How does a small protein grip a surface that is partly greasy and partly charged? The site on this peptidyl-tRNA hydrolase from Neocallimastigaceae set a helix bearing both kinds of side chain beside a strand with backbone groups to pair. No experiments were involved: structures and outcomes alike were computed predictions.

Target sequence: MEISLQSIVLFSVLTFTISYFAFNGTSNKKEINSNEEVIIKSKASKLNIVIRGDAKIDKQRLIKLATQSTLAAIDTASQYNPQVYRRWSREGQPKVTLKCPDENEMNNLIKSAKKYKVHVQSINDKTTNKPLILAVGPDYQDKVNMITGHLKLF

Starting minibinder, 87 residues: MKFKVEKFEDGRYILEPEDKKYAKYAFGIYFERKGKNRYNVYVAVLRKDKDKPKLDGPLYLKFSFELKSEEDLIELMKKALEEFLKD

The predicted pose of the binder on its target:
């Protein structure tokens, strides 16, 4: 377990620093680097996990589903968009959890992600087949912000 | 499922599944008490993959929960992560 202690210390430092940076980071529009006319001012990247607040997901299920969503997004990025995955990982894998108020807004986020060519991956309610959690990215934060920048923290 | 639970001096936890089928996973848990029965909880998943870096996975998912104690939080995490692993 000696490696676990070093992993815990490293994990704690990276988690706090990255979470704080990803939450408080800002960017100004300076450049154009997208076919969808999103100005990319920085190569910083992030992954946003969007959770349906109206679904009243209990704590146990929320932890399970959010963990599942995050790992699925990472596996997708590492396989199909390895350059974005490597950049995001070098930056400490910044992640943010956001609140989505209802199904209509979730559908709008999915449409917006398609418009800006940002990969999304949803976990749907197995009974209703409606999205409960949406992983947006990882991708340039300028693009991810165009999709989710209006949402509040979860 | 049983987890080997290790608590460190700074209040952080490592949970490791005892079932060898899931031996490549470890879960880091850190929490901050923010008030009576309120905690900020941070969860990380560590995958021990020889072909990839060991920090592949969520390093931090933050939740704000109402819970009575740290013990209740750890039991909640064991249940949630067991479901995640078996799914």
């Amino acid at each position: 377990m000696e490696i676990s202690l070093q992993s815990i210390v490293l994990f704690s430092v990276l988690t706090f620093t990255i979470s704080y940076f990803a939450f408080n980071g800002t960017s100004n529009k300076k450049e154009i680097n997208s076919n969808e006319e999103v100005i990319i001012k920085s190569k910083a990247s992030k992954l946003n996990i969007v959770i349906r607040g109206d679904a009243k997901i209990d704590k146990q299920r929320l932890i399970k589903l959010a963990t599942q969503s995050t790992l699925a997004a990472i596996d997708t990025a590492s396989q199909y968009n390895p350059q974005v995955y490597r950049r995001w990982s070098r930056e400490g894998q910044p992640k943010v959890t956001l609140k989505c108020p209802d199904e209509n807004e979730m559908n709008n986020l999915i449409k917006s992600a398609k418009k800006y060519k940002v990969h999304v991956q949803s976990i749907n309610d197995k009974t209703t087949n409606k999205p409960l959690i949406l992983a947006v990215g990882p991708d340039y934060q300028d693009k991810v912000n165009m999709i989710t920048g209006h949402l509040k923290l979860f | 499922m049983k987890f080997k639970v290790e608590k460190f001096e700074d209040g952080r936890y490592i949970l490791e599944p005892e079932d060898k089928k899931y031996a490549k996973y470890a879960f880091g848990i850190y929490f901050e008490r923010k008030g009576k029965n309120r905690y900020n909880v941070y969860v990380a998943v560590l995958r021990k993959d020889k072909d990839k870096p060991k920090l592949d996975g969520p390093l931090y998912l933050k939740f704000s929960f109402e819970l009575k104690s740290e013990e209740d939080l750890i039991e909640l995490m064991k249940k949630a992560l067991e479901e995640f692993l078996k799914d």

Each trial made replacements in the parent, the best binder so far, and was compared with it.

## Trial 1

G28V left predicted stability about the same, and the parent stayed. Neither glycine nor valine at this binder strand position made steady contact with the target.

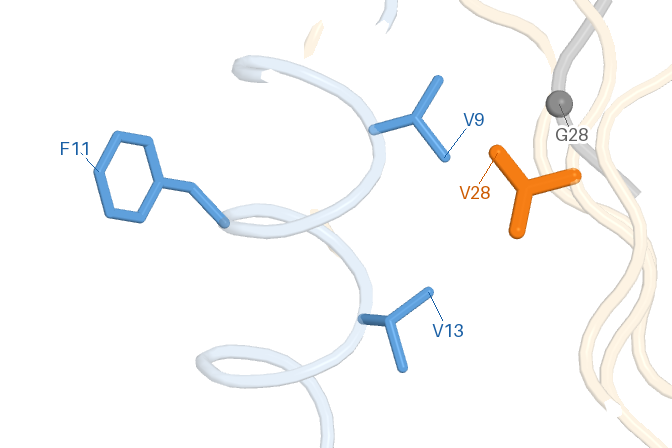
G28V near target Val9, Phe11 and Val13, with the old side chain gray, the new one orange and target residues blue. The close-ups each come from a single predicted structure, whose polar contacts are dashed; the text counts only contacts that most of the models share.

## Trial 2

A44T was predicted to stabilize the complex and was carried forward. Unlike alanine, threonine grazed target Lys95. The pose shifted, bringing binder Pro53 against target Ile74, Asp75 and Ser78, while binder Asp56 lost its hydrogen bond to target Tyr85. The benefit may have come from this repositioning.

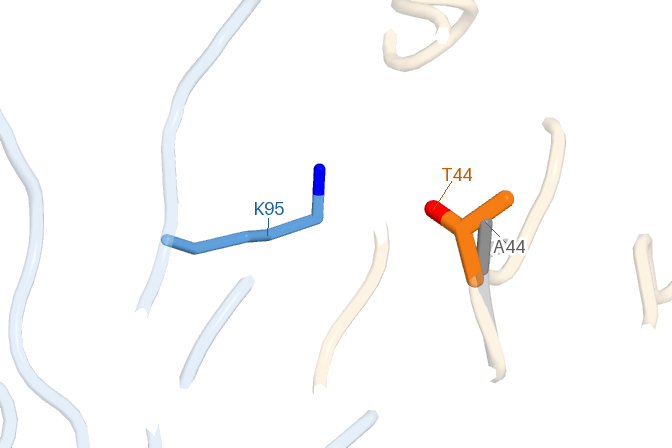
A44T beside target Lys95, with the old binder overlaid on the new pose.

## Trial 3

D49A, L55F, F63H and L76P together were strongly disfavored by the calculation. No reliable pose emerged. Binder Phe63 had covered target Leu62, Ala66, Thr97 and Phe154, and binder Leu76 had rested on the target helix. A polar histidine and a helix-breaking proline were plausible culprits, though neither was tested alone.

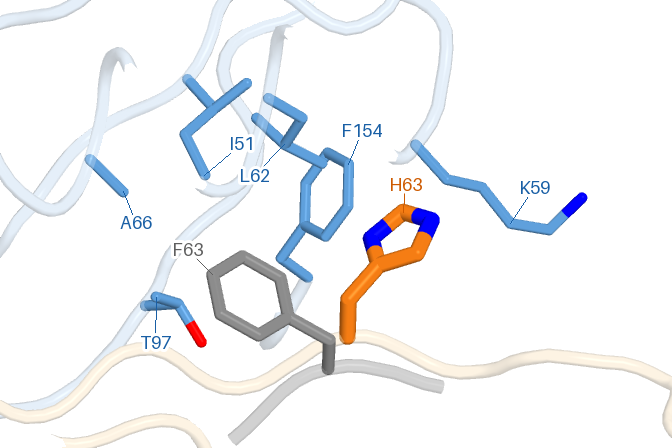
F63H, placed on the parent's pose, amid target Leu62, Ala66, Thr97 and Phe154.

## Trial 4

T44L was predicted to destabilize the complex and was dropped. Leucine met target Ser12 instead of Lys95, and in the shifted pose binder Gly57 lost its backbone hydrogen bond to target Gln93. The larger side chain apparently seated the binder less well.

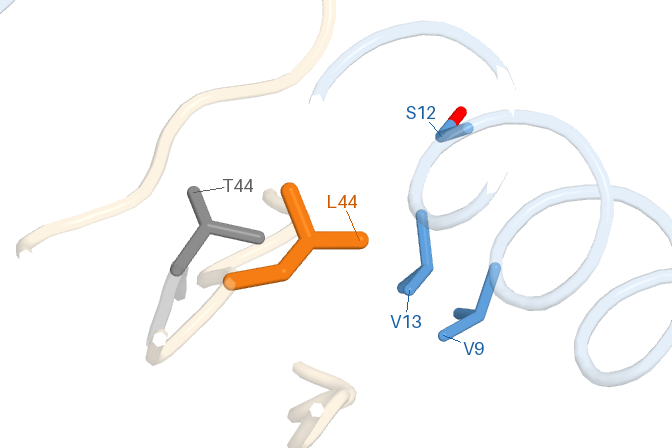
T44L near target Val9, Ser12 and Val13, with the old binder overlaid on the new pose.

## Trial 5

K52I, P58K, L59S and D87N made little predicted difference and were not kept. Binder Lys58 paired its backbone with target Lys95, but Asn87 gave up aspartate's salt bridges to target Lys64 and Lys126. Gains and losses may have cancelled as the pose moved.

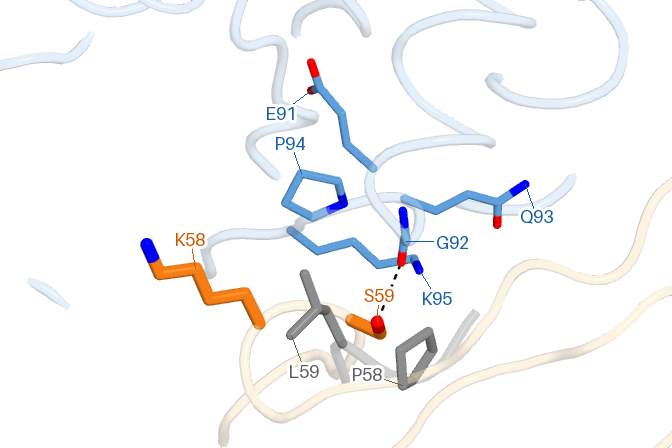
L59S and P58K along target Glu91 to Lys95.

## Trial 6

The calculation disfavored M77V. Methionine had reached from the binder helix to pack against target Ile63, which the shorter valine only brushed. Binder Leu59 also lost its hold on target Gly92. Reach seemed to matter here, and methionine stayed.

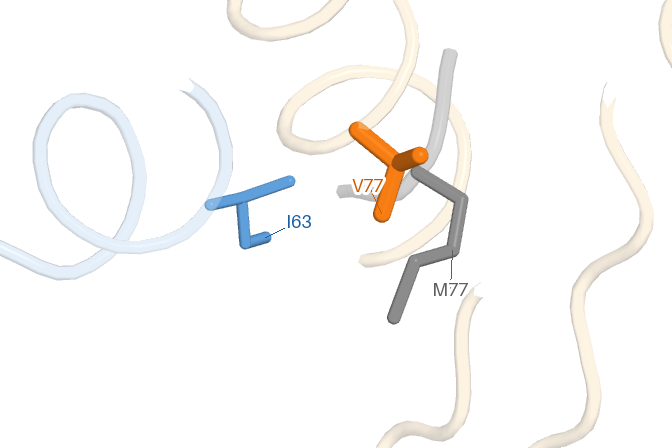
M77V opposite target Ile63.

## Trial 7

K52V, L55A, K62L and E66Y were predicted to destabilize the complex greatly. Alanine surrendered binder Leu55's packing on target Thr70, Leu71 and Ile74. The pose shifted, and the backbone hydrogen bonds from binder positions 62 and 66 to target Thr97 and Lys59 disappeared. Blame could not be assigned to one replacement.

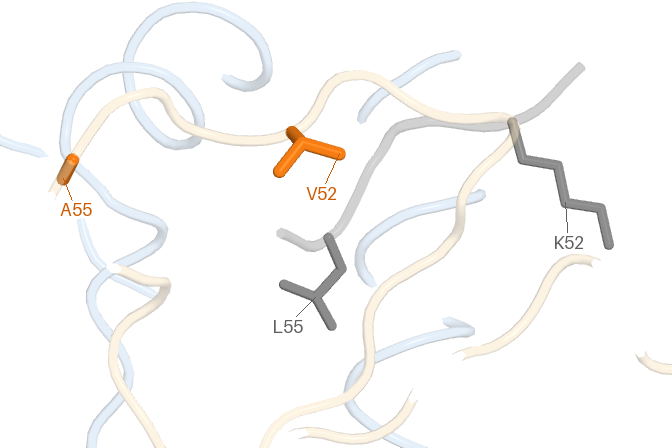
L55A and K52V, with the old binder overlaid on the new pose and no target residue close enough to draw.

## Trial 8

E16R, I29Y, K50N and L59S were favored by the calculation, giving a new parent. Only position 59 touched the target steadily: serine kept the backbone hydrogen bond to target Lys95 but shed leucine's contacts with Gly92 and Pro94. Binder Tyr25 and Leu61 gained packing on target Leu71 and Thr67, respectively, while binder Pro53 lost its contacts. No single replacement could claim the credit.

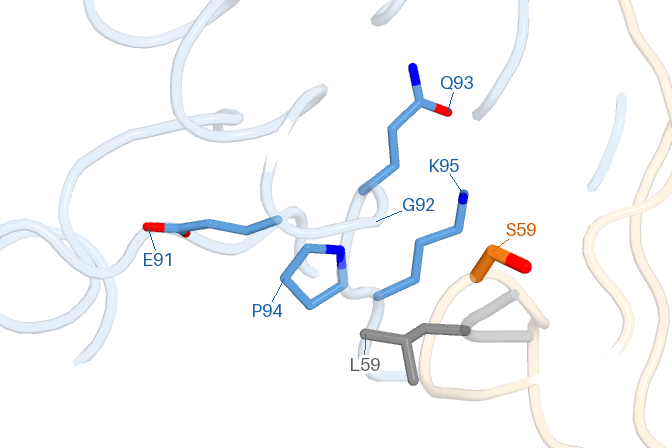
L59S beside target Glu91 to Lys95.

## Trial 9

V45I, K79V, A80L and E83Q were heavily disfavored in the calculation, which found no dependable pose. All had faced the target helix. Binder Ala80 had fitted against target Gln60 and Ile63, so leucine may have crowded that spot, although it was not tried separately.

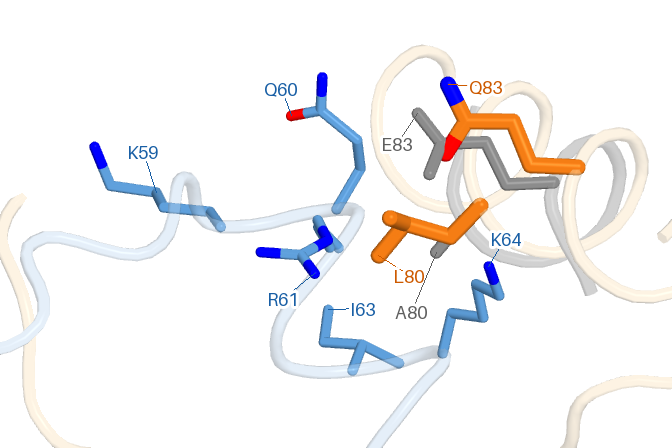
A80L and E83Q, placed on the parent's pose, near target Gln60, Ile63 and Lys64.

## Trial 10

A large destabilization was predicted for V43L, L61S, A80H and F84I. Binder Ser61 hydrogen-bonded to target Thr97 but abandoned leucine's packing on Ile49, Ala66 and Thr67. Binder Ile84 missed target Leu71, which phenylalanine had reached, and the pose shifted. The new polar contact probably could not repay the lost nonpolar ones.

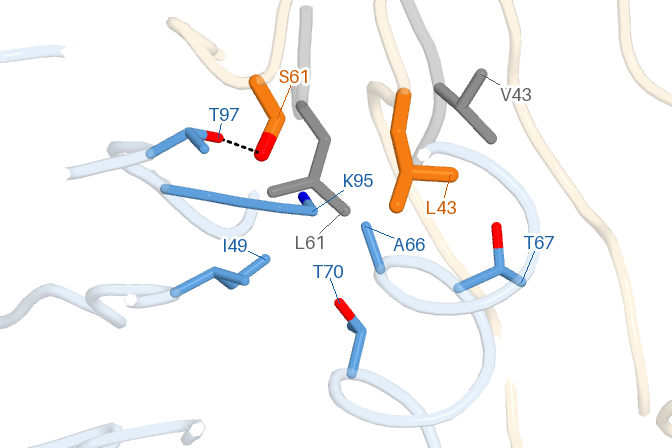
L61S and V43L near target Ile49, Ala66, Thr67 and Thr97, with the old binder overlaid on the new pose.

## Trial 11

K52I alone was essentially neutral in the calculation and was not adopted. This binder loop position had no steady target contact, whether charged or nonpolar.

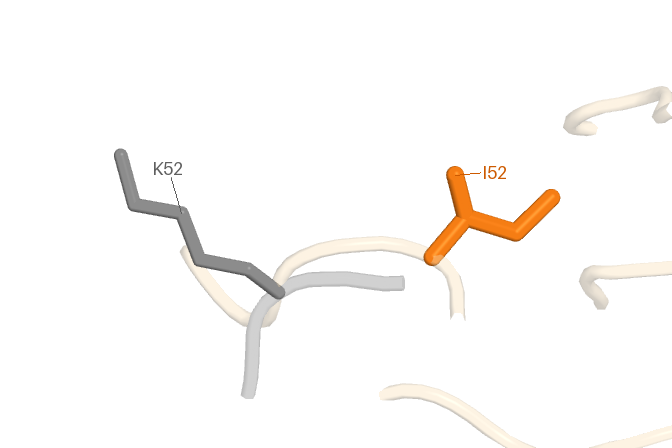
K52I, with the old binder overlaid on the new pose and no target residue close enough to draw.

## Trial 12

Y25R, S59D, K62V and F65H were predicted to destabilize the complex severely. Binder Arg25 only skimmed target Leu71, Asp59 lost the backbone hydrogen bond to target Lys95, and His65 let go of target Leu62 and Ile63. Polar groups probably covered these leucines and the isoleucine poorly, but the effects were inseparable.

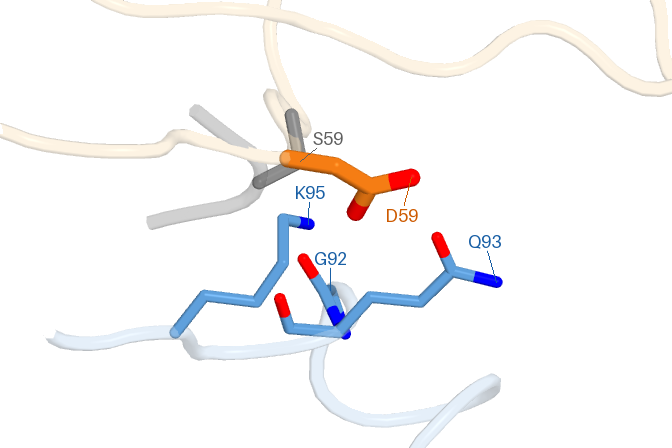
S59D near target Gly92, Gln93 and Lys95.

## Trial 13

With K24E, predicted stability hardly moved, so the parent remained. The charge reversal fell on a binder loop residue without steady target contact before or after.

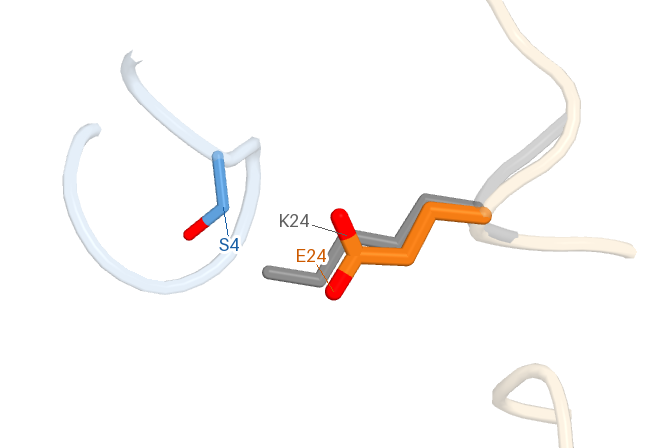
K24E near target Ser4, with the old binder overlaid on the new pose.

## Trial 14

The calculation strongly disfavored F27I, L61A, F65Q and L76N. The binder adopted a different pose, in which its Ala61 no longer reached target Ile49 or Ala66 and its Asn76 made no steady contact. Shrinking or polarizing so many nonpolar side chains likely undermined the fit.

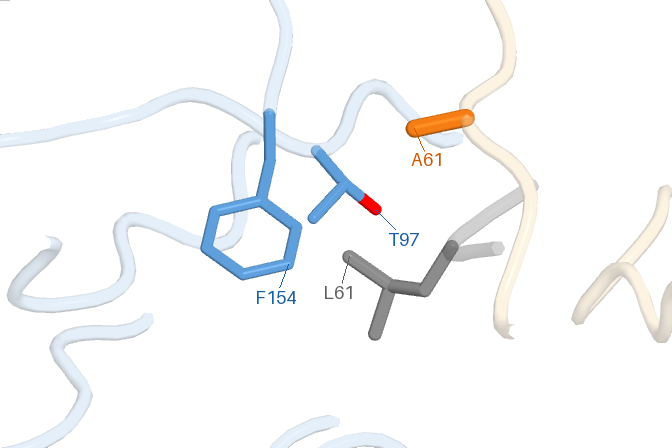
L61A near target Thr97 and Phe154, with the old binder overlaid on the new pose.

## Trial 15

K62L by itself was predicted to destabilize the complex sharply. Yet the backbone hydrogen bond to target Thr97 survived. Binder Leu61 slipped off target Thr67, and binder Glu83 gained a hydrogen bond to target Gln60. These modest changes did not explain so large a penalty.

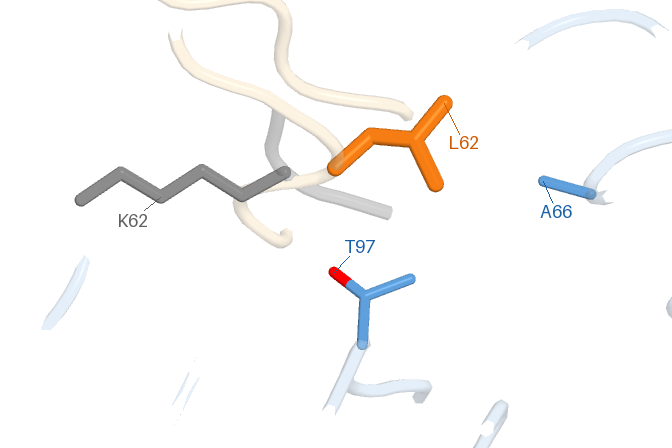
K62L near target Ala66 and Thr97, with the old binder overlaid on the new pose.

## Trial 16

E83A was neither favored nor disfavored by the calculation and was set aside. Glutamate had leaned on target Lys64, whereas alanine touched target Gln60, so the acid seemed dispensable. Binder Leu61 again lost target Thr67, this time without evident cost.

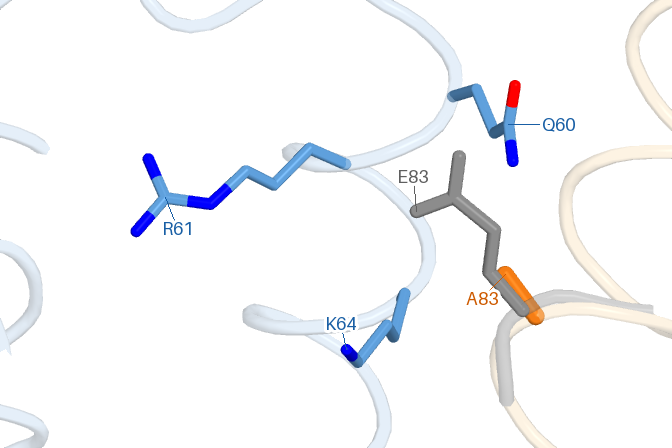
E83A facing target Gln60, Arg61 and Lys64.

## Trial 17

D49G, K52I, K62R and S64P were predicted to stabilize the complex and formed the new parent. Binder Arg62 kept the backbone hydrogen bond to target Thr97 and added a bond to the backbone of target Phe154. Binder Pro64 packed against that phenylalanine, which serine had only grazed. Positions 49 and 52 made no steady contact. Engaging the target's C-terminus plausibly helped, though neither new contact was isolated.

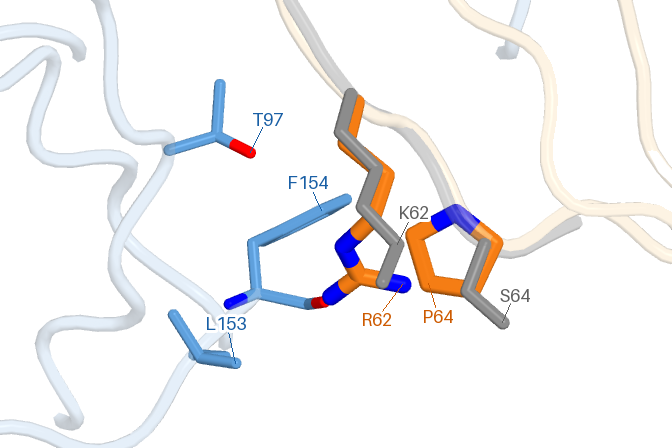
K62R and S64P beside target Thr97, Leu153 and Phe154.

## Trial 18

E66D brought no appreciable predicted change, and glutamate stayed. Both acids hydrogen-bonded to target Lys59 through the binder's backbone, which probably made side-chain length unimportant.

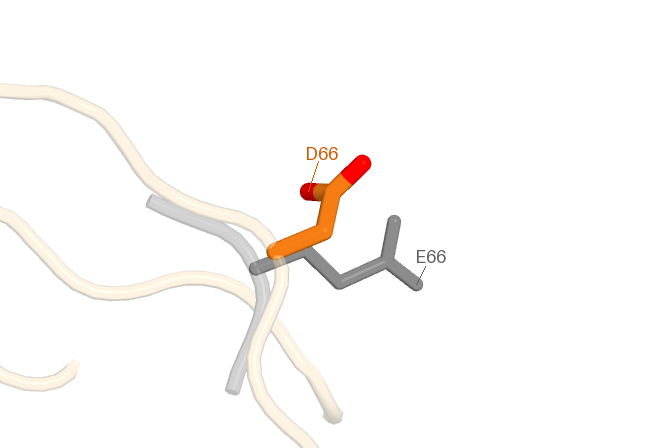
E66D, with no target residue close enough to draw.

## The resulting binder

The best design came from trial 17 and carried E16R, I29Y, A44T, D49G, K50N, K52I, L59S, K62R and S64P. The calculation favored it far above the start, with a confidently modelled interface.

Final sequence: MKFKVEKFEDGRYILRPEDKKYAKYAFGYYFERKGKNRYNVYVTVLRKGNDIPKLDGPSYLRFPFELKSEEDLIELMKKALEEFLKD

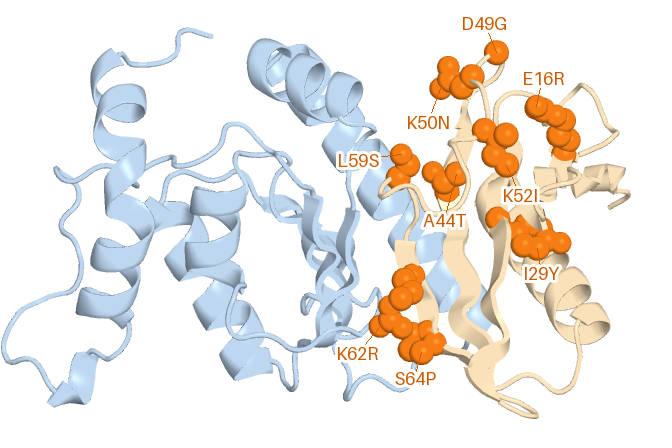
The final complex, with the target pale blue, the binder pale orange and side chains differing from the start as orange spheres.

What did this target want? The predictions favored nonpolar cover for its helix, from Leu62 and Ile63 to Leu71, supplied by binder Tyr25, Phe27, Val45, Leu61, Phe63, Phe65, Leu76 and Phe84. They preferred methionine to valine at binder position 77, and threonine to alanine or leucine at 44.

Beside that patch, the favored design used binder positions 58, 59 and 62 for backbone hydrogen bonds to target Lys95 and Thr97, while its Arg62 and Pro64 engaged target Phe154. Binder Arg47 and Asp87 formed salt bridges with target Asp75 and Lys64.

The predictions argued against leucine in place of a long, basic side chain at binder position 62. Less certainly, since these replacements came in groups, they disfavored bulk at binder Ala80, proline at 76, and small or polar residues at 61, 63 and 65.